Biochemist: How does a nanobody grip a surface where oily side chains, which favor burial, sit among charges and backbone groups that need water or a polar partner? That is the problem at this site on NADH-cytochrome b5 reductase from Mucorineae.

The target is: MAFSPSEFRPFKLHQIERVNHNVSLFRFKLPDDKHVAGLPVTSCVVFRAQITKDGKTEEVIRPYTPTSPEETKGYVDFVIKDYPQGLMSRHIHSMKEGDTIDIKGPFEKWNWEKKPVAEVGMIAGGTGITPMLQLLRRVFDNKSNDMTSKFTLVFGNITEEDILFKKELDELEKKYPANFKVHYILEQPPTGWTGSVGYVTPDLIKKYMPKPNNESSAVFVCGPTPLMEVVSGDKNPDKSQGPLKGFLSNLGYTSDFVYKF

The starting nanobody is: QVQLQESGGGLVQAGGSLRLSCVASGRTSSNDLMVWFRQAPGKERKFVAAIIKGYTAYAESVKGRFTISRDNAKNTVHLQMNSLKPEDTAVYYCHSTLGYDDDSYWGKGTQVTVSS

This is the structural model for those sequences.
């Protein structure tokens, strides 16, 4: 196994590909070109680094969801936004090819094969798309699909150029229109924009998400702290789900049907 | 770019009230999410309240005591703080999420000190 949930192991940064003005794809090499990462879909890993800021060095540990397909051999990819105030994201964006970083995992999140549901709502912002995309790829893979399930993604970004994986998402909707819908929200839309403008609201949740507490439904939420707090409440400090709060709670959802990535 | 200016902080006795204001200028929209955060000395910033198109959300610790409101004509967001407690002492920051991004736009903060 390339990764271990019980110990950190060093991984070598092999390739960096710029995605947009503040997001890059970071490709880490696995020890053997024929190995797959062995990371369950929607699982995450934690990165560890010693980071010096303002003369103080501290150990920083942060979770990341891989963006490469789980069957990918020889490497694993992460799409990471550079946050000016972020310790780990800034450190990763300062790395060069050949540098190493300690990684531990997997840490399992949602297991689709154990809990398939008829209706899935997804609320994502920015790089919060990554666990959503991994699940969508798994479900719409030819290998073991049950195509009766319906997925609706509400995806918020600043500008159209900020929408990660837009081409793939649009193609997925075109290919499976009975099973997948995507609705984009932009704060700064281009001229002629036909999607929503602004931020996620209770109106958009009512329109696009499964009805509250449908027994065969789930709502997934992943994004920056303001989105998490407003839509669902954030996870507890220990990374457990925590109480359901915010717009979803006000609309009558309960924690049994909402999962925070 | 968006510029945010907080005002209305100060020293108040426990049980008292204050009203904070955040004036936004530059590229702004009534569709923006506006958020108040606060930061006590030596602690991380914590969510207080948010407003988008009249929809509101509150941290549990302030629910029932604080009210967020928006005056779109003046591009101003208010935080009415009632029944103040010493644990409400913090620098209060206005934040615009012109972005599904934590680092979009922040004000410089306004100090609130609640004495016993």
């Amino acid at each position: 196994m390339a990764f271990s949930p019980s110990e950190f192991r060093p991984f070598k940064l092999h390739q960096i590909e710029r995605v947009n003005h503040n997001v890059s794809l970071f490709r880490f090499k696995l020890p053997d070109d024929k190995h797959v990462a062995g990371l369950p879909v929607t699982s995450c890993v934690v990165f560890r680094a010693q980071i010096t800021k303002d003369g103080k060095t501290e150990e920083v540990i942060r979770p990341y969801t891989p963006t490469s397909p789980e069957e990918t051999k020889g490497y694993v990819d992460f799409v990471i936004k550079d946050y000016p105030q972020g310790l780990m994201s800034r450190h990763i964006h300062s790395m060069k090819e050949g540098d190493t970083i300690d990684i531990k995992g997997p840490f399992e999140k949602w297991n689709w094969e154990k809990k398939p549901v008829a209706e899935v709502g997804m609320i994502a912002g920015g790089t919060g798309i990554t666990p959503m995309l991994q699940l969508l790829r798994r479900v719409f893979d030819n290998k073991s699909n049950d195509m009766t399930s319906k997925f609706t993604l509400v995806f918020g970004n600043i500008t159209e150029e900020d929408i990660l994986f837009k081409k793939e998402l649009d193609e997925l909707e075109k290919k499976y229109p009975a099973n997948f819908k995507v609705h984009y929200i932009l704060e700064q839309p281009p001229t002629g924009w036909t999607g929503s403008v602004g931020y996620v609201t209770p109106d958009l949740i009512k329109k696009y998400m499964p009805k509250p507490n449908n027994e065969s439904s789930a709502v997934f939420v992943c994004g920056p702290t303001p989105l998490m707090e407003v839509v669902s409440g954030d996870k507890n400090p220990d990374k457990s789900q925590g109480p359901l709060k915010g717009f979803l709670s006000n609309l009558g959802y309960t924690s049994d049907f909402v999962y925070k990535f | 770019q968006v510029q945010l200016q907080e005002s209305g902080g100060g020293l108040v006795q426990a049980g008292g009230s204050l009203r904070l204001s955040c004036v936004a200028s530059g590229r702004t929209s009534s569709n923006d999410l506006m958020v108040w955060f606060r930061q006590a000395p030596g602690k991380e910033r914590k969510f207080v309240a948010a407003i988008i198109k009249g929809y509101t959300a509150y941290a549990e610790s302030v629910k029932g005591r604080f009210t967020i409101s928006r005056d779109n004509a003046k591009n101003t967001v208010h935080l009415q703080m009632n029944s103040l407690k010493p644990e409400d002492t913090a620098v209060y920051y206005c934040h615009s999420t012109l972005g599904y991004d934590d680092d979009s736009y922040w004000g410089k903060g306004t100090q609130v000190t609640v004495s016993s």

Structural biologist: Every structure and binding effect here comes from computation, not experiment. Numbering is sequential along each chain, without an antibody scheme. Initially, the binder's CDR3 loop places Y100 against target Y199 and L227, while CDR1 meets target P226 and V230, and CDR2 reaches target F247.

Biochemist: The first trial is K53M/Y55W, in CDR2. Could it boost affinity?

Structural biologist: No, predicted binding falls sharply. Binder K53 grazes target V197 and T201, while binder Y55 rests on target T201, P202 and F247 and hydrogen-bonds to D203. Tryptophan may fit poorly there, but the variant has no reliable pose, and neither mutation is isolated.

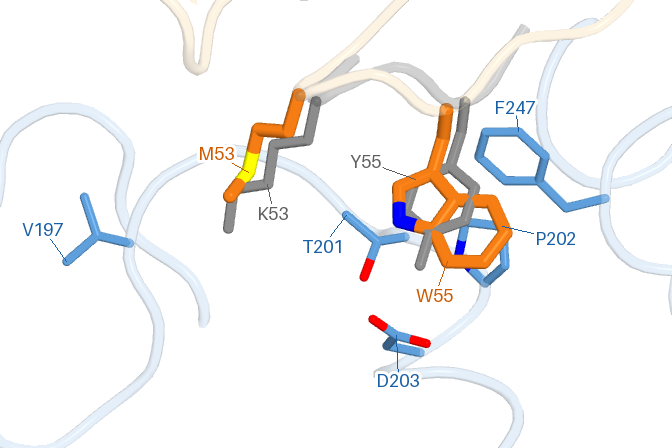
K53M/Y55W near target V197, D203 and F247, with old side chains gray, new ones orange and target residues blue. Dashes in these pictures mark polar contacts in a single prediction; only those that persist from model to model count as bonds in the text.

Biochemist: How does I52F/Y100F fare against the running best, still the starting design?

Structural biologist: Far worse, in the prediction. Binder I52, in CDR2, contacts target Y199 and F247, and binder Y100 hydrogen-bonds to the backbone of target V200. The mutations add bulk at one position and remove a hydroxyl at the other. Without a trustworthy structure, I can't apportion the loss.

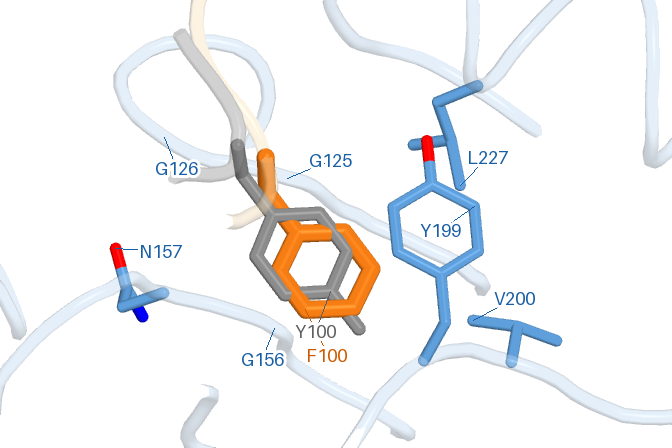
Y100F near target Y199, V200 and L227.

Biochemist: Does Y100F/D102E bind more tightly or more loosely?

Structural biologist: More loosely, as modelled. Binder D102, in CDR3, touches target P224 and hydrogen-bonds to the T225 backbone. Glutamate keeps the charge and adds a methylene, but the variant's placement is uncertain, so contacts don't explain the decline.

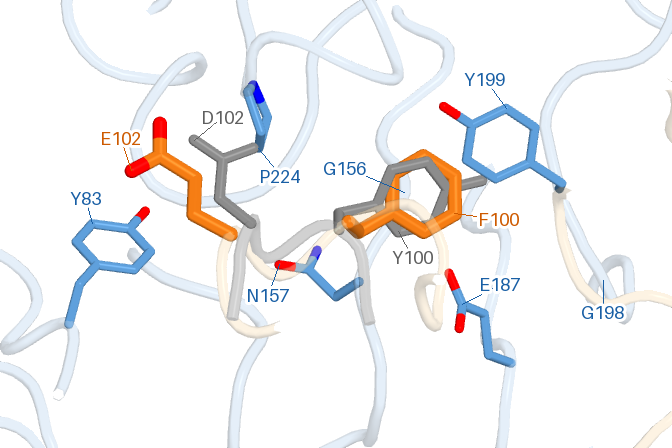
Y100F/D102E near target Y83, Y199 and P224.

Biochemist: Would H95N/D101W, in CDR3, tighten or loosen the grip?

Structural biologist: It is predicted to loosen it. Binder H95 lies against target P226, and binder D101 touches target Y83 and forms a salt bridge with K81. Tryptophan cannot keep that charge pairing, though no dependable pose emerges to show whether this matters.

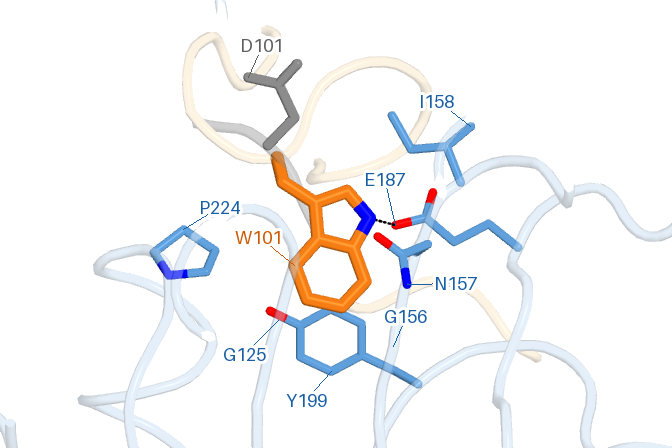
D101W near target I158, E187 and P224.

Biochemist: Does G99M/Y100F weaken or strengthen binding?

Structural biologist: It weakens predicted binding in this design. The backbone of binder G99 hydrogen-bonds to target E187. Methionine adds bulk and restricts the backbone beside the altered ring, but where the loop settles is unresolved. The starting design stays.

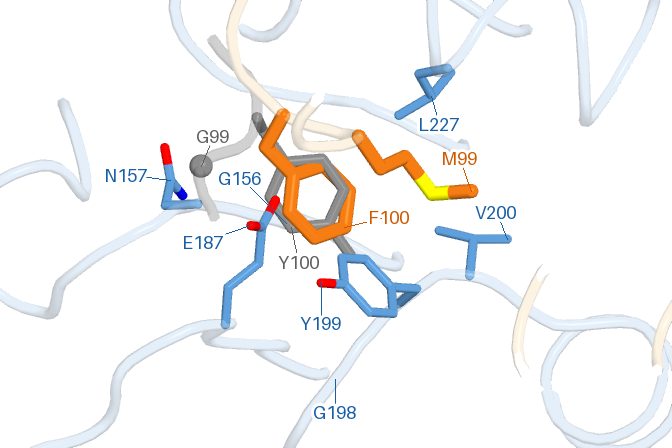
G99M/Y100F near target E187, Y199 and L227.

Biochemist: Could A57L/L98K boost affinity?

Structural biologist: Yes, predicted binding improves, making this the running best. In CDR2, binder A57 only brushes target V230, whereas leucine reaches across V230, G246 and F247. Binder position 98 skims target I158 and E187 before and after, so I suspect leucine's nonpolar coverage, although it isn't isolated. Elsewhere, binder G99 gains a backbone hydrogen bond to target Y199, and binder F47 leaves target E229.

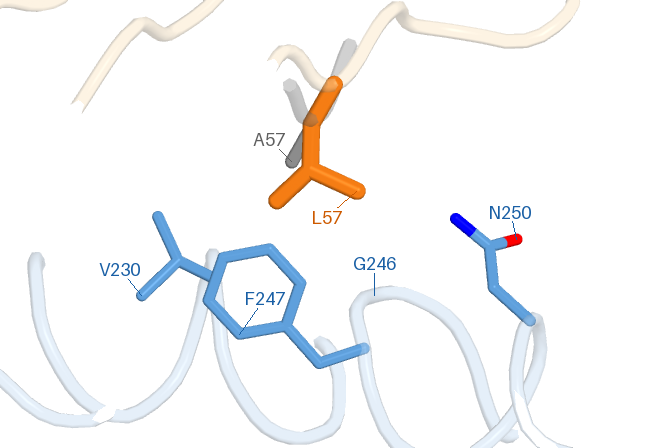
A57L near target V230, G246 and F247.

Biochemist: On that background, how does N31E/I52S/L57D fare?

Structural biologist: Much worse by computation, with no credible pose. Binder N31, in CDR1, contacts target G198, and binder I52 contacts target Y199. Serine offers less nonpolar surface, and aspartate puts a charge where leucine covers target V230 and F247. Burying it would plausibly be costly.

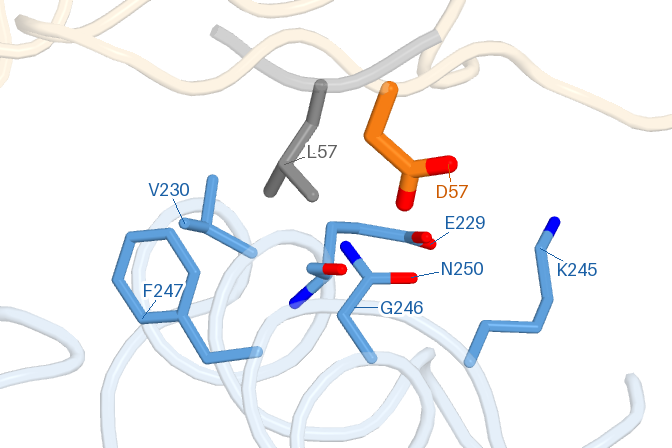
L57D near target E229, V230 and F247.

Biochemist: Is K98R/D101L tighter or looser than the running best?

Structural biologist: Neither; it is expected to bind about as well, and isn't kept. Arginine makes only glancing contact with target I158, E187 and Q188. Leucine gives up the salt bridge to target K81 but lies against K81 and I158, suggesting that the bridge is replaceable.

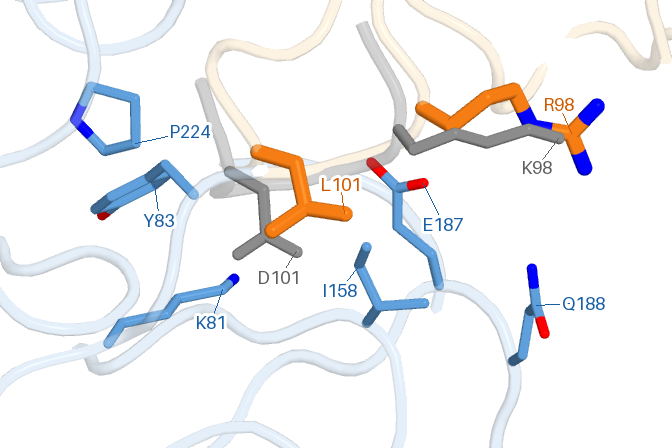
K98R/D101L near target K81, I158 and E187.

Biochemist: Would A50S/K53I/G99V tighten or loosen the grip?

Structural biologist: Loosen it greatly, the prediction says. Binder A50 grazes target V230, binder K53 hydrogen-bonds to the target V197 backbone, and the binder G99 backbone bonds to target E187 and Y199. Valine's branching near the backbone might strain CDR3, but with three mutations and no settled pose, that is conjecture.

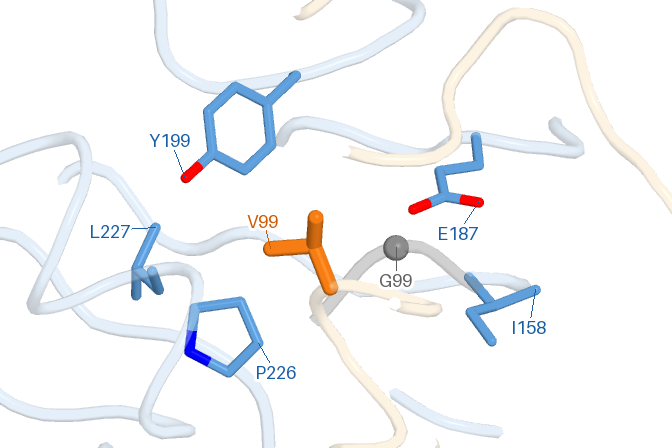
G99V near target E187, Y199 and L227.

Biochemist: With A57L/L98K in place, does G99M/Y100F weaken or strengthen binding?

Structural biologist: It strengthens modelled binding and is carried forward. Binder M99 nestles against target Y199, V200, L227 and V230, with a backbone-to-backbone hydrogen bond to L227. Binder F100 loses the hydrogen bond to target V200 but contacts V200 and I185. Binder K98 also closes on target E187, while binder L33 leaves target Y199. Added nonpolar burial probably outweighs the losses. The same pair hurts the starting design, so its effect depends on the surrounding sequence.

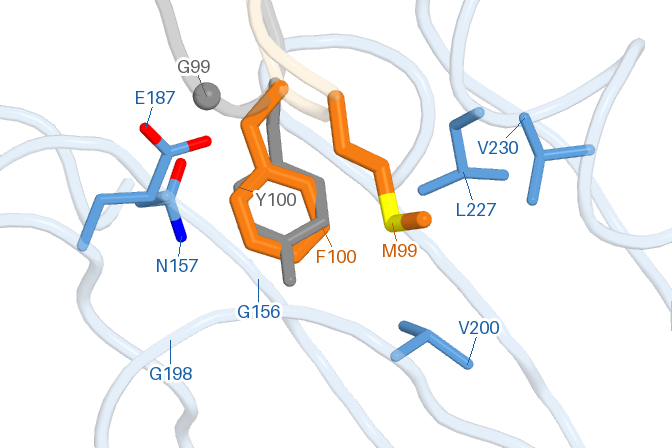
G99M/Y100F near target V200, L227 and V230.

Biochemist: Could Y55H/T97D boost affinity?

Structural biologist: No, it is expected to reduce it. Histidine keeps tyrosine's contacts with target T201 and P202, but loses F247 and the hydrogen bond to D203. In CDR3, binder position 97 still meets target P226, now with a carboxylate against a nonpolar ring. Either mutation could be responsible.

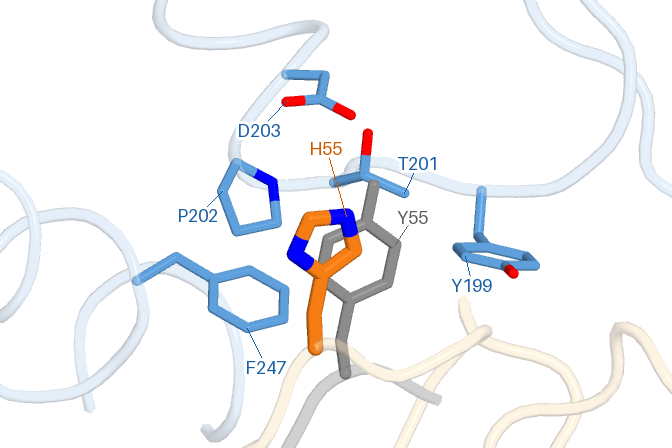
Y55H near target P202, D203 and F247.

Biochemist: How does K53G/D102E fare against the running best?

Structural biologist: Far better in the prediction, and it takes over. Binder E102 keeps aspartate's contact with target Y83 and its bond to the T225 backbone, adding contact with P224 and a hydrogen bond to T225 itself. Glycine nearly abandons lysine's contact with target Y199, and binder Y55 loses its bond to target D203. Glutamate's reach is an attractive explanation, but D102E also appears in an earlier losing pair, so glycine or the background may matter.

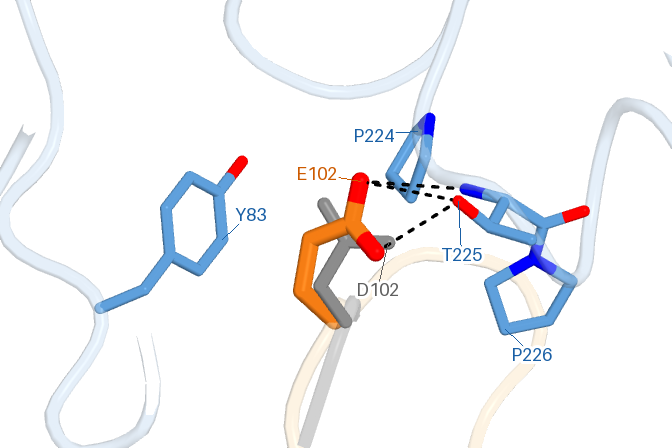
D102E near target Y83, P224 and T225.

Biochemist: Does L33V/T97A/S104G bind more tightly or more loosely?

Structural biologist: More tightly, as computed, so all three are kept. The smaller binder V33 still touches target P226 and V230, and binder A97 retains target P226. Binder S104 has no lasting contact, whereas glycine's backbone hydrogen-bonds to target Q85. Binder framework residue F37 also gains target E229. Smaller side chains may let the surfaces settle together.

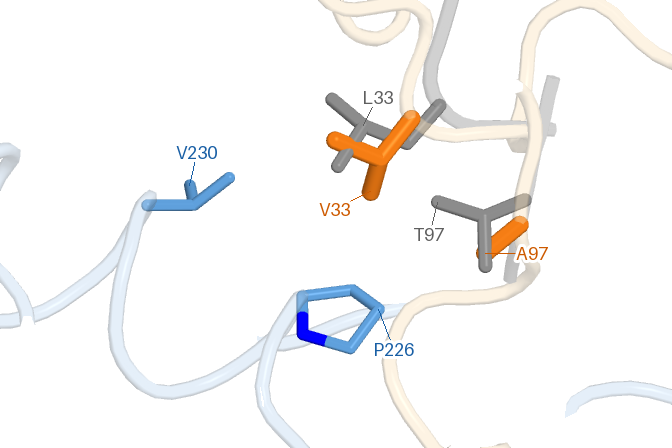
L33V/T97A near target P226 and V230.

Biochemist: Does G53S/L57R/F100G weaken or strengthen binding?

Structural biologist: It weakens predicted binding severely, and the pose shifts. Serine loses glycine's faint touch on target Y199. Arginine trades leucine's nonpolar patch for a salt bridge with target E229, but approaches the like charge of K245. Binder G100 makes a backbone hydrogen bond with target G126, yet loses the ring's broad contacts. The new polar bonds apparently cannot repay the lost burial.

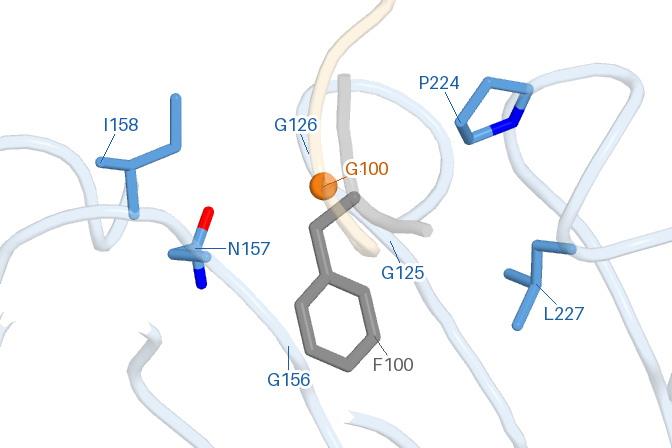
F100G near target G126, I158 and L227.

Biochemist: Which design is best overall?

Structural biologist: The one carrying L33V/K53G/A57L/T97A/L98K/G99M/Y100F/D102E/S104G. It is predicted to bind far better than the start, with a confidently modelled interface.

Its sequence is: QVQLQESGGGLVQAGGSLRLSCVASGRTSSNDVMVWFRQAPGKERKFVAAIIGGYTLYAESVKGRFTISRDNAKNTVHLQMNSLKPEDTAVYYCHSAKMFDEDGYWGKGTQVTVSS

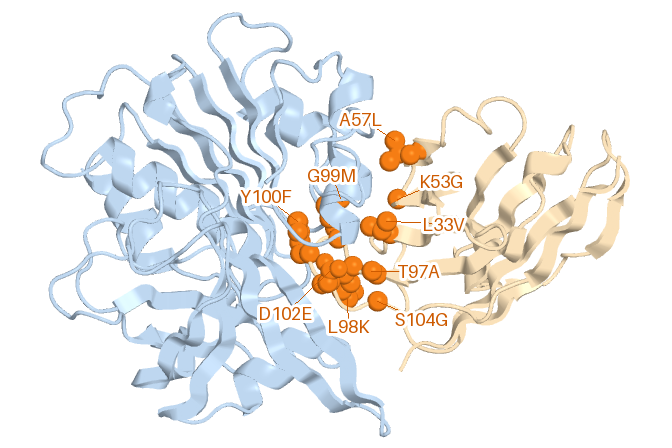
The final complex, with the target pale blue, the binder pale orange and the mutated side chains as orange spheres.

Biochemist: So what does this target want from a binder?

Structural biologist: The predictions favor a nonpolar center: methionine at binder 99 and phenylalanine at 100 against target Y199, V200 and L227. Beside it, they favor leucine at binder 57 over target V230 and F247, with binder I52 and Y55 retained. At the polar edge, they favor glutamate at binder 102 reaching target T225, and lysine at binder 98, which ends up in a salt bridge with target E187. Small residues suit binder 33, 53, 97 and 104.

They disfavor variants that put a charge at binder 57 or 97, replace I52 or Y55, or strip the ring from 100. All these mutations come in groups, so each preference is an inference, and a pair that fails in one background can be worth trying in another.